# Side-chain replacements in an antibody Fv against a Flavobacterium Arm domain protein

The target is an Arm DNA-binding domain-containing protein from Flavobacterium: MKAKVNLHFYAKSTKANAKGQFPIYVRLTVDGNRTEFSTKKFIEPSRWSSEASKVKGTTEEARSINSYLDVIKSS

The starting Fv, with VH and VL each numbered sequentially along its own chain, is: VH: QVQLQQSGPELVRPGASVKMSCKASGYTFTDYVMHWVKQRPGQALEWIGMIFPDDGDITLNQKFRGKATLNVDKSSNTAYMQLSSLTSEDSAVYYCAREKSLRSYWGQGTTLTVSS VL: DIQMTQSPASLSASVGETVTITCRASENIDLEVTWYQQKQGKSPQLLVYNANNLAEGVPSRFSGSGSGTQFSLKINSLQPEDFGGYFCQHLKTDVRTFGGGTKLEVK

The two are predicted to dock like this:
Amino acid sequence: MKAKVNLHFYAKSTKANAKGQFPIYVRLTVDGNRTEFSTKKFIEPSRWSSEASKVKGTTEEARSINSYLDVIKSS
Amino acid sequence: QVQLQQSGPELVRPGASVKMSCKASGYTFTDYVMHWVKQRPGQALEWIGMIFPDDGDITLNQKFRGKATLNVDKSSNTAYMQLSSLTSEDSAVYYCAREKSLRSYWGQGTTLTVSS
Amino acid sequence: DIQMTQSPASLSASVGETVTITCRASENIDLEVTWYQQKQGKSPQLLVYNANNLAEGVPSRFSGSGSGTQFSLKINSLQPEDFGGYFCQHLKTDVRTFGGGTKLEVK
């Protein structure tokens, strides 16, 4: 049996920039092996939905970031 | 400069409903989440919920489900909160607040008194 | 929901003293805690964001520290304008719980 690739997007508070924005990270799990990398996209903490794992709303910023996350998700 | 101007004090009877407003200026209203906070006299701050004006998405504290209803009017840059089925426990100052990492902006508060 | 346990609930101190206020989160929140000051009759004001960053215009005598589940706000050399209420709040989840608050009073 082959393990599935799992992707989880989250805002990483430990890597906040000088403006207080959080970088969005990808947690990739393959066969229980976890790696993480930065999308190099930054967001205000209040604009990140931890439940939905995406940027809130449909503003240009939200659409741009969420479209990029969708591309990553589609492998 | 960012300002949040809240509606004036309210005196209402138990069982009634009240709707209070928070008018935003000095920034793009649809770019930031708006929070609502309750504070009874001498008590802690209690988070009610938040609404994103861009799409009207709401998250509520479970304690306020059925009590608080959040709305926005994008054309007037105004957030609204309605409180229903009022009791004396609802007597408090209610704040709107816009959150930003480097600064937060709070309205001046709306005092609600629920009295027979 | 994540609970924030703030202590002490009240604290008496004199001008010039150093005080520390603590918050404990019921689960790991990394650095996602905010501290507010509230003077009597006024709206809260941001002091510290992301655990240890001073907000704009906050004097350097304020400092925040901690990570994970334990956080502190320290005020060095208290000034008369520092007396009032202090609150922590987490931002880890979409439900943004406050601590119970600390009333800092002049002795």

All structures here are computed, and every gain, loss or tie in binding is a prediction rather than a measurement.

1. What does VH Y32A, in CDR-H1, do to the starting design? Result: The variant is predicted to bind far better and becomes the parent. Neither tyrosine nor alanine holds a steady contact with the target, but nearby CDR-H2 changes its grip. VH M50 and F52 now rest against target S46, and VH D55 forms a salt bridge with target R47. In exchange, VH F52 leaves target K56 and G57, and VH D54 loses its hydrogen bond to the backbone of target T58. Removing the bulky ring may let the heavy chain settle more favorably around the target's short helix, an indirect effect.

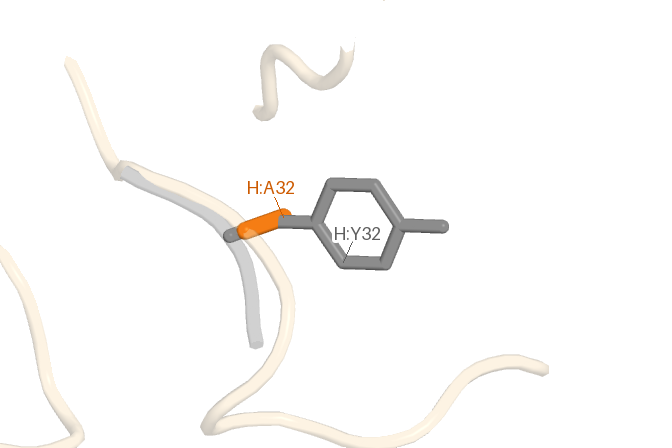
VH Y32A, with the old binder overlaid on the new pose and no target residue near enough to draw; close-ups show the old side chain in gray, the new one in orange and target residues in blue. The close-ups each come from a single predicted structure, whose polar contacts are dashed; the text goes by what most predictions agree on, which may be fewer bonds.

2. How does the Fv respond to VL R96I in CDR-L3? Result: This replacement is predicted to weaken binding, so the parent stays. The arginine only grazes target S46, and isoleucine has no lasting contact at all. A hydrogen bond appears between VL D94 and target S49, but evidently does not compensate. A long, polar side chain may suit the surroundings of the serine hydroxyl better than a short hydrophobic one, though so faint a contact is a weak basis for an explanation.

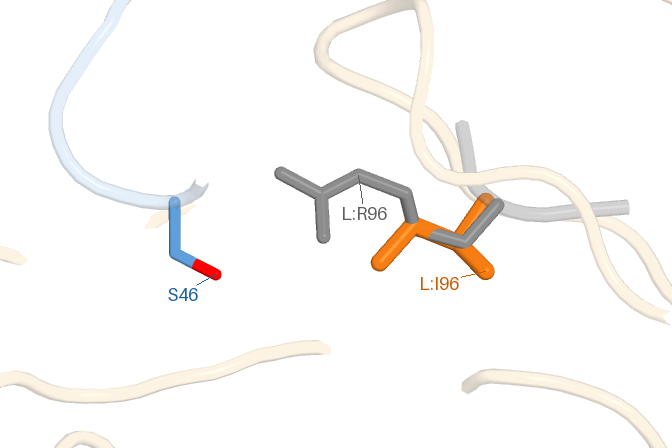
VL R96I, shown with target S46.

3. What happens when VH L102G removes a side chain from CDR-H3? Result: Predicted binding is about the same, and the parent keeps its leucine. That leucine lies against target F22 and P45, a natural hydrophobic match, while glycine makes no steady contact. Either the packing contributes little or the added backbone freedom offsets its loss. A contact that looks useful in a model can be dispensable.

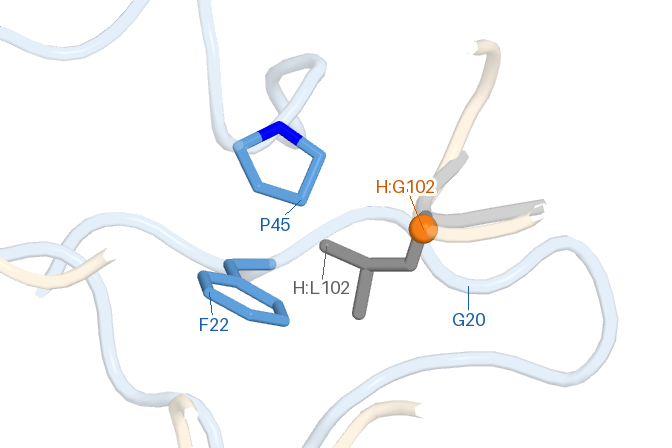
VL-independent replacement VH L102G, shown with target G20, F22 and P45.

4. What is the effect of exchanging an acid for its amide with VL E32Q, in CDR-L1? Result: The variant is level with the parent by the score and is not carried forward. Glutamate and glutamine both sit against target S13 and F22. They are nearly the same size and shape, which suggests that this position contributes by filling space and has little use for the negative charge.

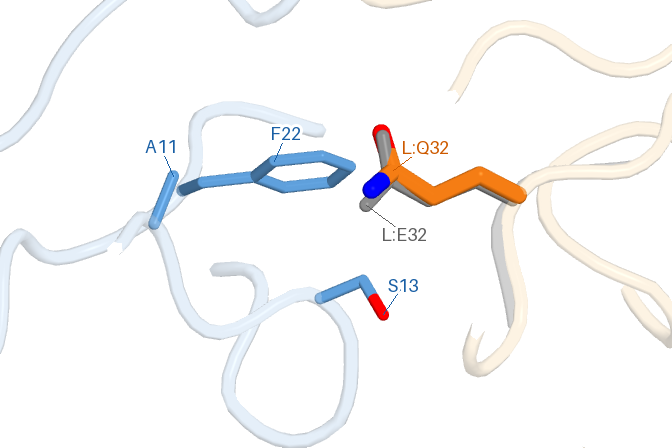
VL E32Q, shown with target A11, S13 and F22.

5. How does an aliphatic side chain compare with an aromatic one in VH F52L, in CDR-H2? Result: The variant is predicted to bind more weakly and is set aside. Phenylalanine lies against target S46 and R47, whereas leucine only brushes them and target K56. The salt bridge from VH D55 to target R47 disappears, as does the packing of VH M50 with target S46 and of VL L31 with target S13. In their place, the VH T30 backbone hydrogen-bonds to target R47, VH V33 meets target S46, and VH D54 meets target T59. The broad, flat ring probably supports the helix and its neighboring contacts in a way the smaller leucine cannot.

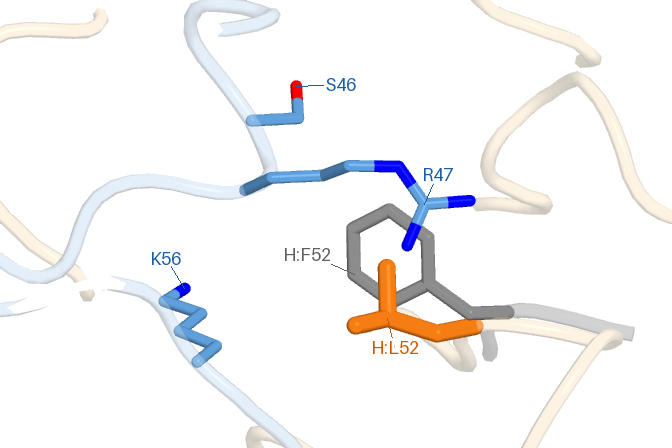
VH F52L, shown with target S46, R47 and K56.

6. What comes of VL N53R in CDR-L2? Result: Arginine is predicted to strengthen binding, and this variant becomes the parent. Asparagine has no steady contact with the target. Arginine reaches a target loop, where it hydrogen-bonds to the backbone of A16 and N17 and leans against A16. Its length and the hydrogen-bond donors at its tip are well suited to exposed backbone carbonyls, which likely explains the gain. A basic side chain can thus be useful without an acidic partner.

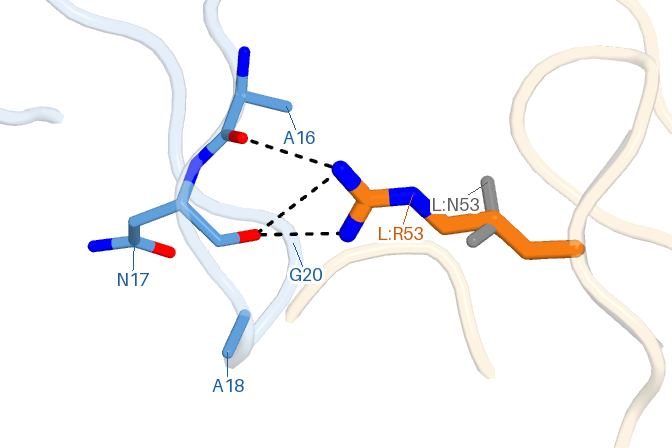
VL N53R, shown with target A16, N17, A18 and G20.

7. What does one extra carbon do in VH V33I, in CDR-H1? Result: The variant is far inferior by the score, and valine stays. Valine just skims target S46, while isoleucine makes fuller contact with it. Elsewhere, VH T59 loses its hydrogen bond to target K56, and VL D94 no longer rests against target E51. The larger side chain may push on the helix enough to disturb contacts on both chains. Closer packing at one spot can come at a cost to the whole interface.

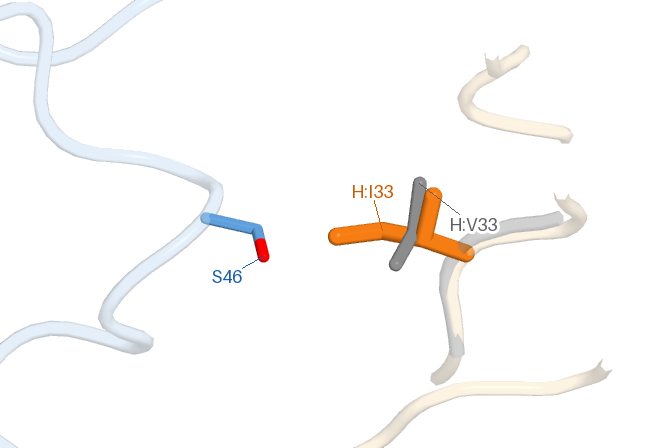
VH V33I, shown with target S46.

8. Does it matter where the side chain branches, as in VL L91I in CDR-L3? Result: Predicted binding is essentially unchanged, so the parent is retained. Leucine makes no steady contact, and isoleucine comes only into light contact with target F22 and P45. The chemistry suits that hydrophobic patch, but the touch seems too slight to count.

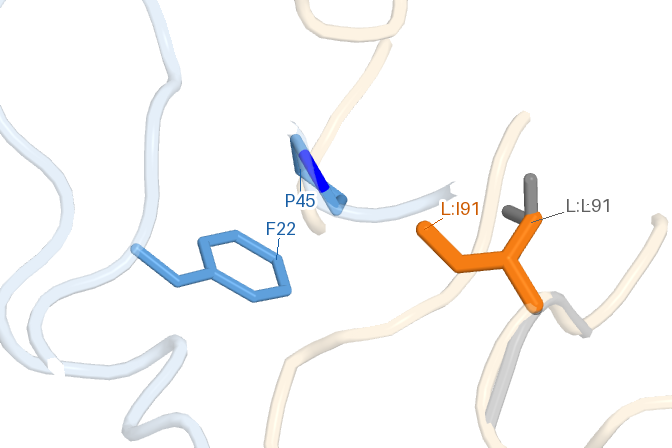
VL L91I, shown with target F22 and P45.

9. How does VH L102G fare now that the parent carries VL R53? Result: It again ties with the parent by the score and is not kept. As before, glycine gives up the leucine's contact with target F22 and P45. Seeing the same outcome in both backgrounds supports the view that this CDR-H3 side chain is not essential to the modelled interface.

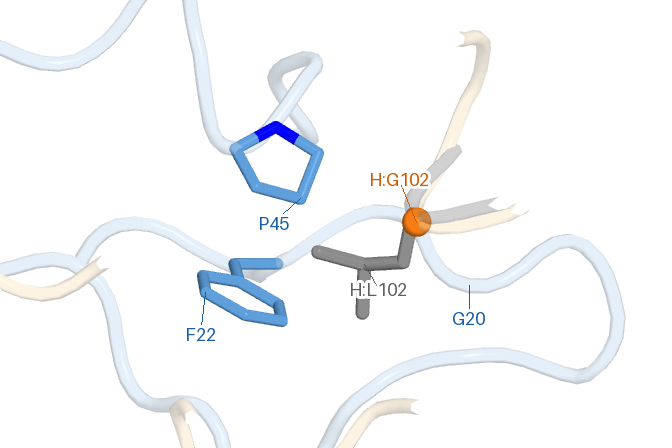
VH L102G, shown with target G20, F22 and P45.

10. And what does VL E32Q do in this same parent? Result: The variant is predicted to bind about as well, and glutamate remains. Both side chains again lie against target S13 and F22. The arginine added in neighboring CDR-L2 has apparently created no need for a negative charge here.

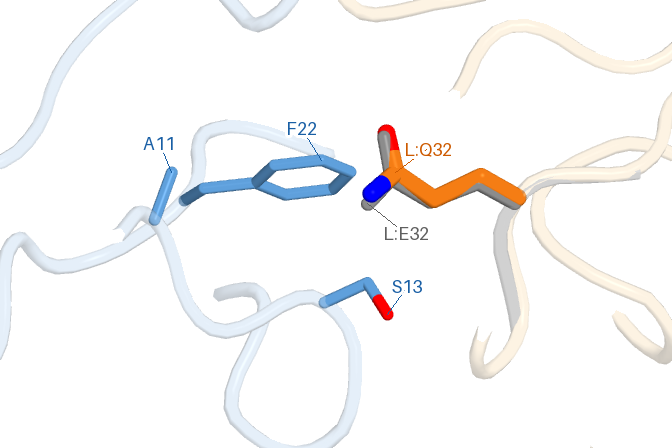
VL E32Q, shown with target A11, S13 and F22.

11. What follows when VH F52Y adds a hydroxyl to the CDR-H2 ring? Result: The variant is predicted to bind worse, and phenylalanine stays. Tyrosine keeps the packing against target S46 and R47 and adds a hydrogen bond to the R47 backbone, so the contacts do not explain the loss. Perhaps the hydroxyl is costly to bury or slightly crowds the site. Taken with leucine, this points to a preference for the plain aromatic ring.

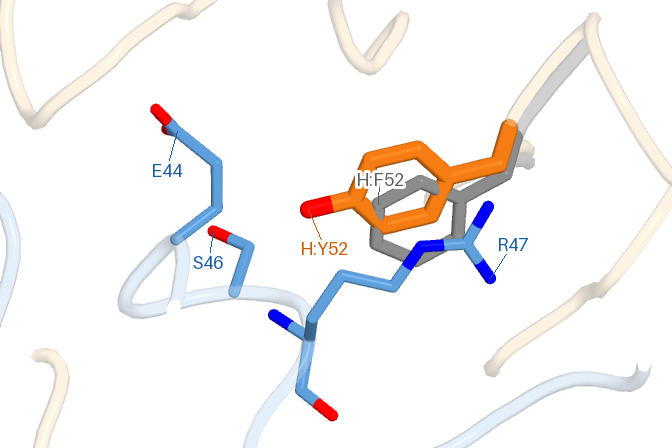
VH F52Y, shown with target E44, S46 and R47.

12. How does a large hydrophobic side chain do in CDR-L2, with VL R53F? Result: This replacement is predicted to weaken binding sharply and is dropped. Phenylalanine has no stable target contact, losing the arginine's hydrogen bonds to the backbone of target A16 and N17 and its packing with A16. New hydrogen bonds from VH S101 to the target K19 backbone and from VL R96 to target S46 do not make up for this. Asparagine is polar but short, and phenylalanine is large but has no side-chain donor, so the position appears to need both reach and hydrogen bonding.

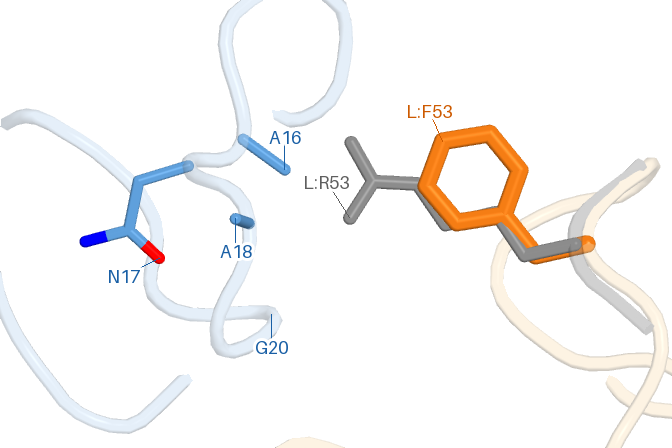
VL R53F, shown with target A16, N17, A18 and G20.

13. What does VL V95S change in CDR-L3? Result: The variant is predicted to bind more tightly and takes over as the parent. Neither valine nor serine is in steady contact with the target, so the contacts offer no explanation. A small polar residue might be more comfortable in this loop, or might help position the adjacent VL D94, but both ideas are conjecture.

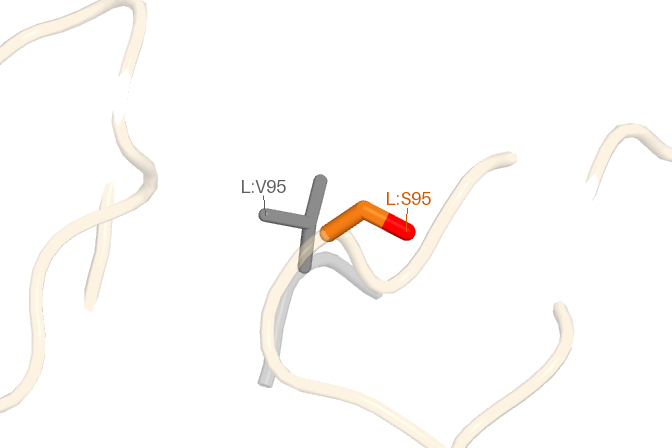
VL V95S, with no target residue near enough to draw.

14. What happens when VH D57E lengthens an acidic side chain in CDR-H2? Result: Predicted binding hardly moves, and the parent keeps aspartate. Aspartate rests against target G57, and glutamate extends that contact to target K56 without forming a salt bridge. Meanwhile, VL T93 and D94 lose their packing with target E51. The gain and the losses may roughly cancel.

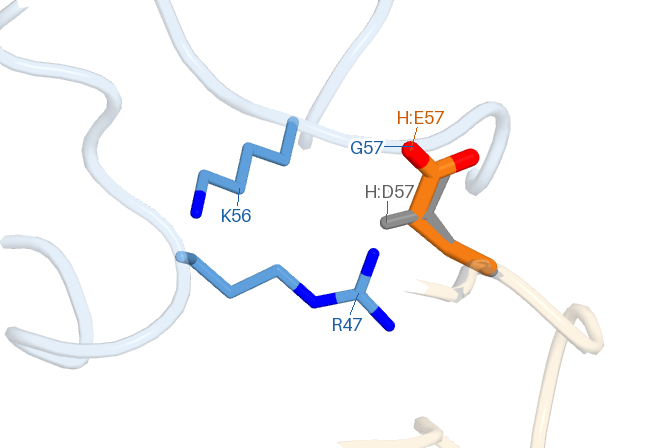
VH D57E, shown with target R47, K56 and G57.

15. How does trading an acid for an aromatic ring play out in VH D55Y, also in CDR-H2? Result: The variant is inferior by the score, and the parent stands. Aspartate forms a salt bridge with target R47, hydrogen-bonds to the target T58 backbone and sits against target T59. Tyrosine lies along target G57 and T59 but makes neither polar interaction. The hydrogen bonds from VH T59 to target K56 and from VH E99 to target S46 also go. VH E99 is no longer close to the like-charged target E44, but any relief is evidently insufficient. A compact acid seems to suit this basic, polar corner better than a large ring.

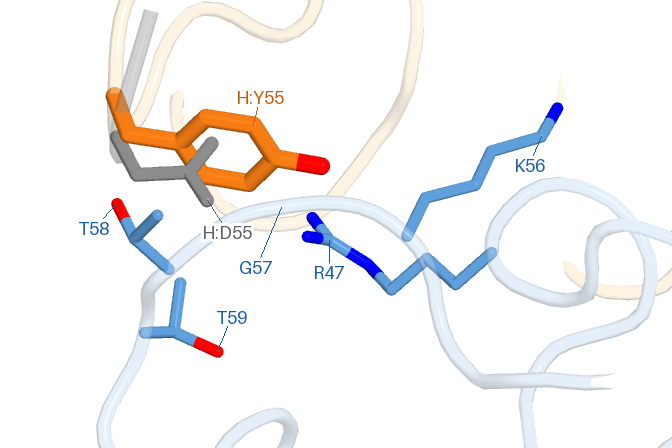
VH D55Y, shown with target R47, K56, G57, T58 and T59.

The best design overall combines VH Y32A with VL N53R/V95S. It is predicted to bind far better than the starting Fv, and its interface is modelled with confidence. Its sequence is: VH: QVQLQQSGPELVRPGASVKMSCKASGYTFTDAVMHWVKQRPGQALEWIGMIFPDDGDITLNQKFRGKATLNVDKSSNTAYMQLSSLTSEDSAVYYCAREKSLRSYWGQGTTLTVSS VL: DIQMTQSPASLSASVGETVTITCRASENIDLEVTWYQQKQGKSPQLLVYNANRLAEGVPSRFSGSGSGTQFSLKINSLQPEDFGGYFCQHLKTDSRTFGGGTKLEVK

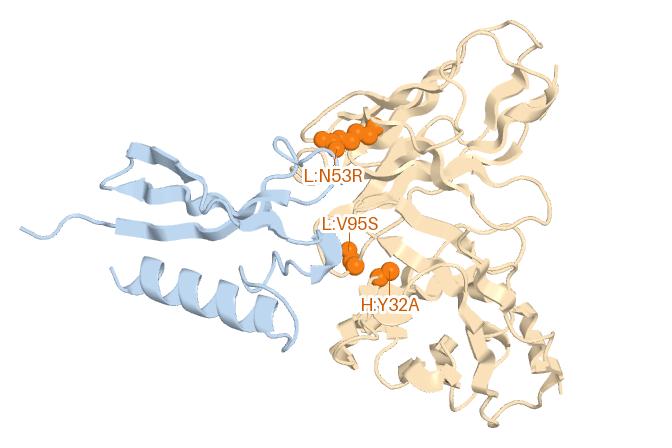
The whole final complex, with the target in pale blue, the binder in pale orange and the side chains that differ from the start as orange spheres.

What does this target want from a binder? At the helix bearing target S46 and R47, the predictions favor phenylalanine at VH 52 and an acid at VH 55 to pair with the arginine. At the target's A16 and N17 loop, they favor a long hydrogen-bond donor, arginine, at VL 53. They also favor alanine at VH 32 and serine at VL 95, although neither is in steady contact with the target, along with valine at VH 33 and arginine at VL 96.

Other positions support the modelled interface but remain untested. VH D54 pairs with target R47, VH S101 hydrogen-bonds to target E44, VL L31 and N50 hold target S13, and VH T59 and VL D94 engage target K56. There is some latitude around target F22 and P45, where glycine at VH 102, glutamine at VL 32 and isoleucine at VL 91 each leave predicted binding about the same, as does glutamate at VH 57 beside target K56.

The predictions argue against extra bulk at VH 33, leucine or tyrosine at VH 52, and tyrosine in place of the acid at VH 55. They also disfavor exchanging the arginine at VL 53 or VL 96 for a hydrophobic side chain.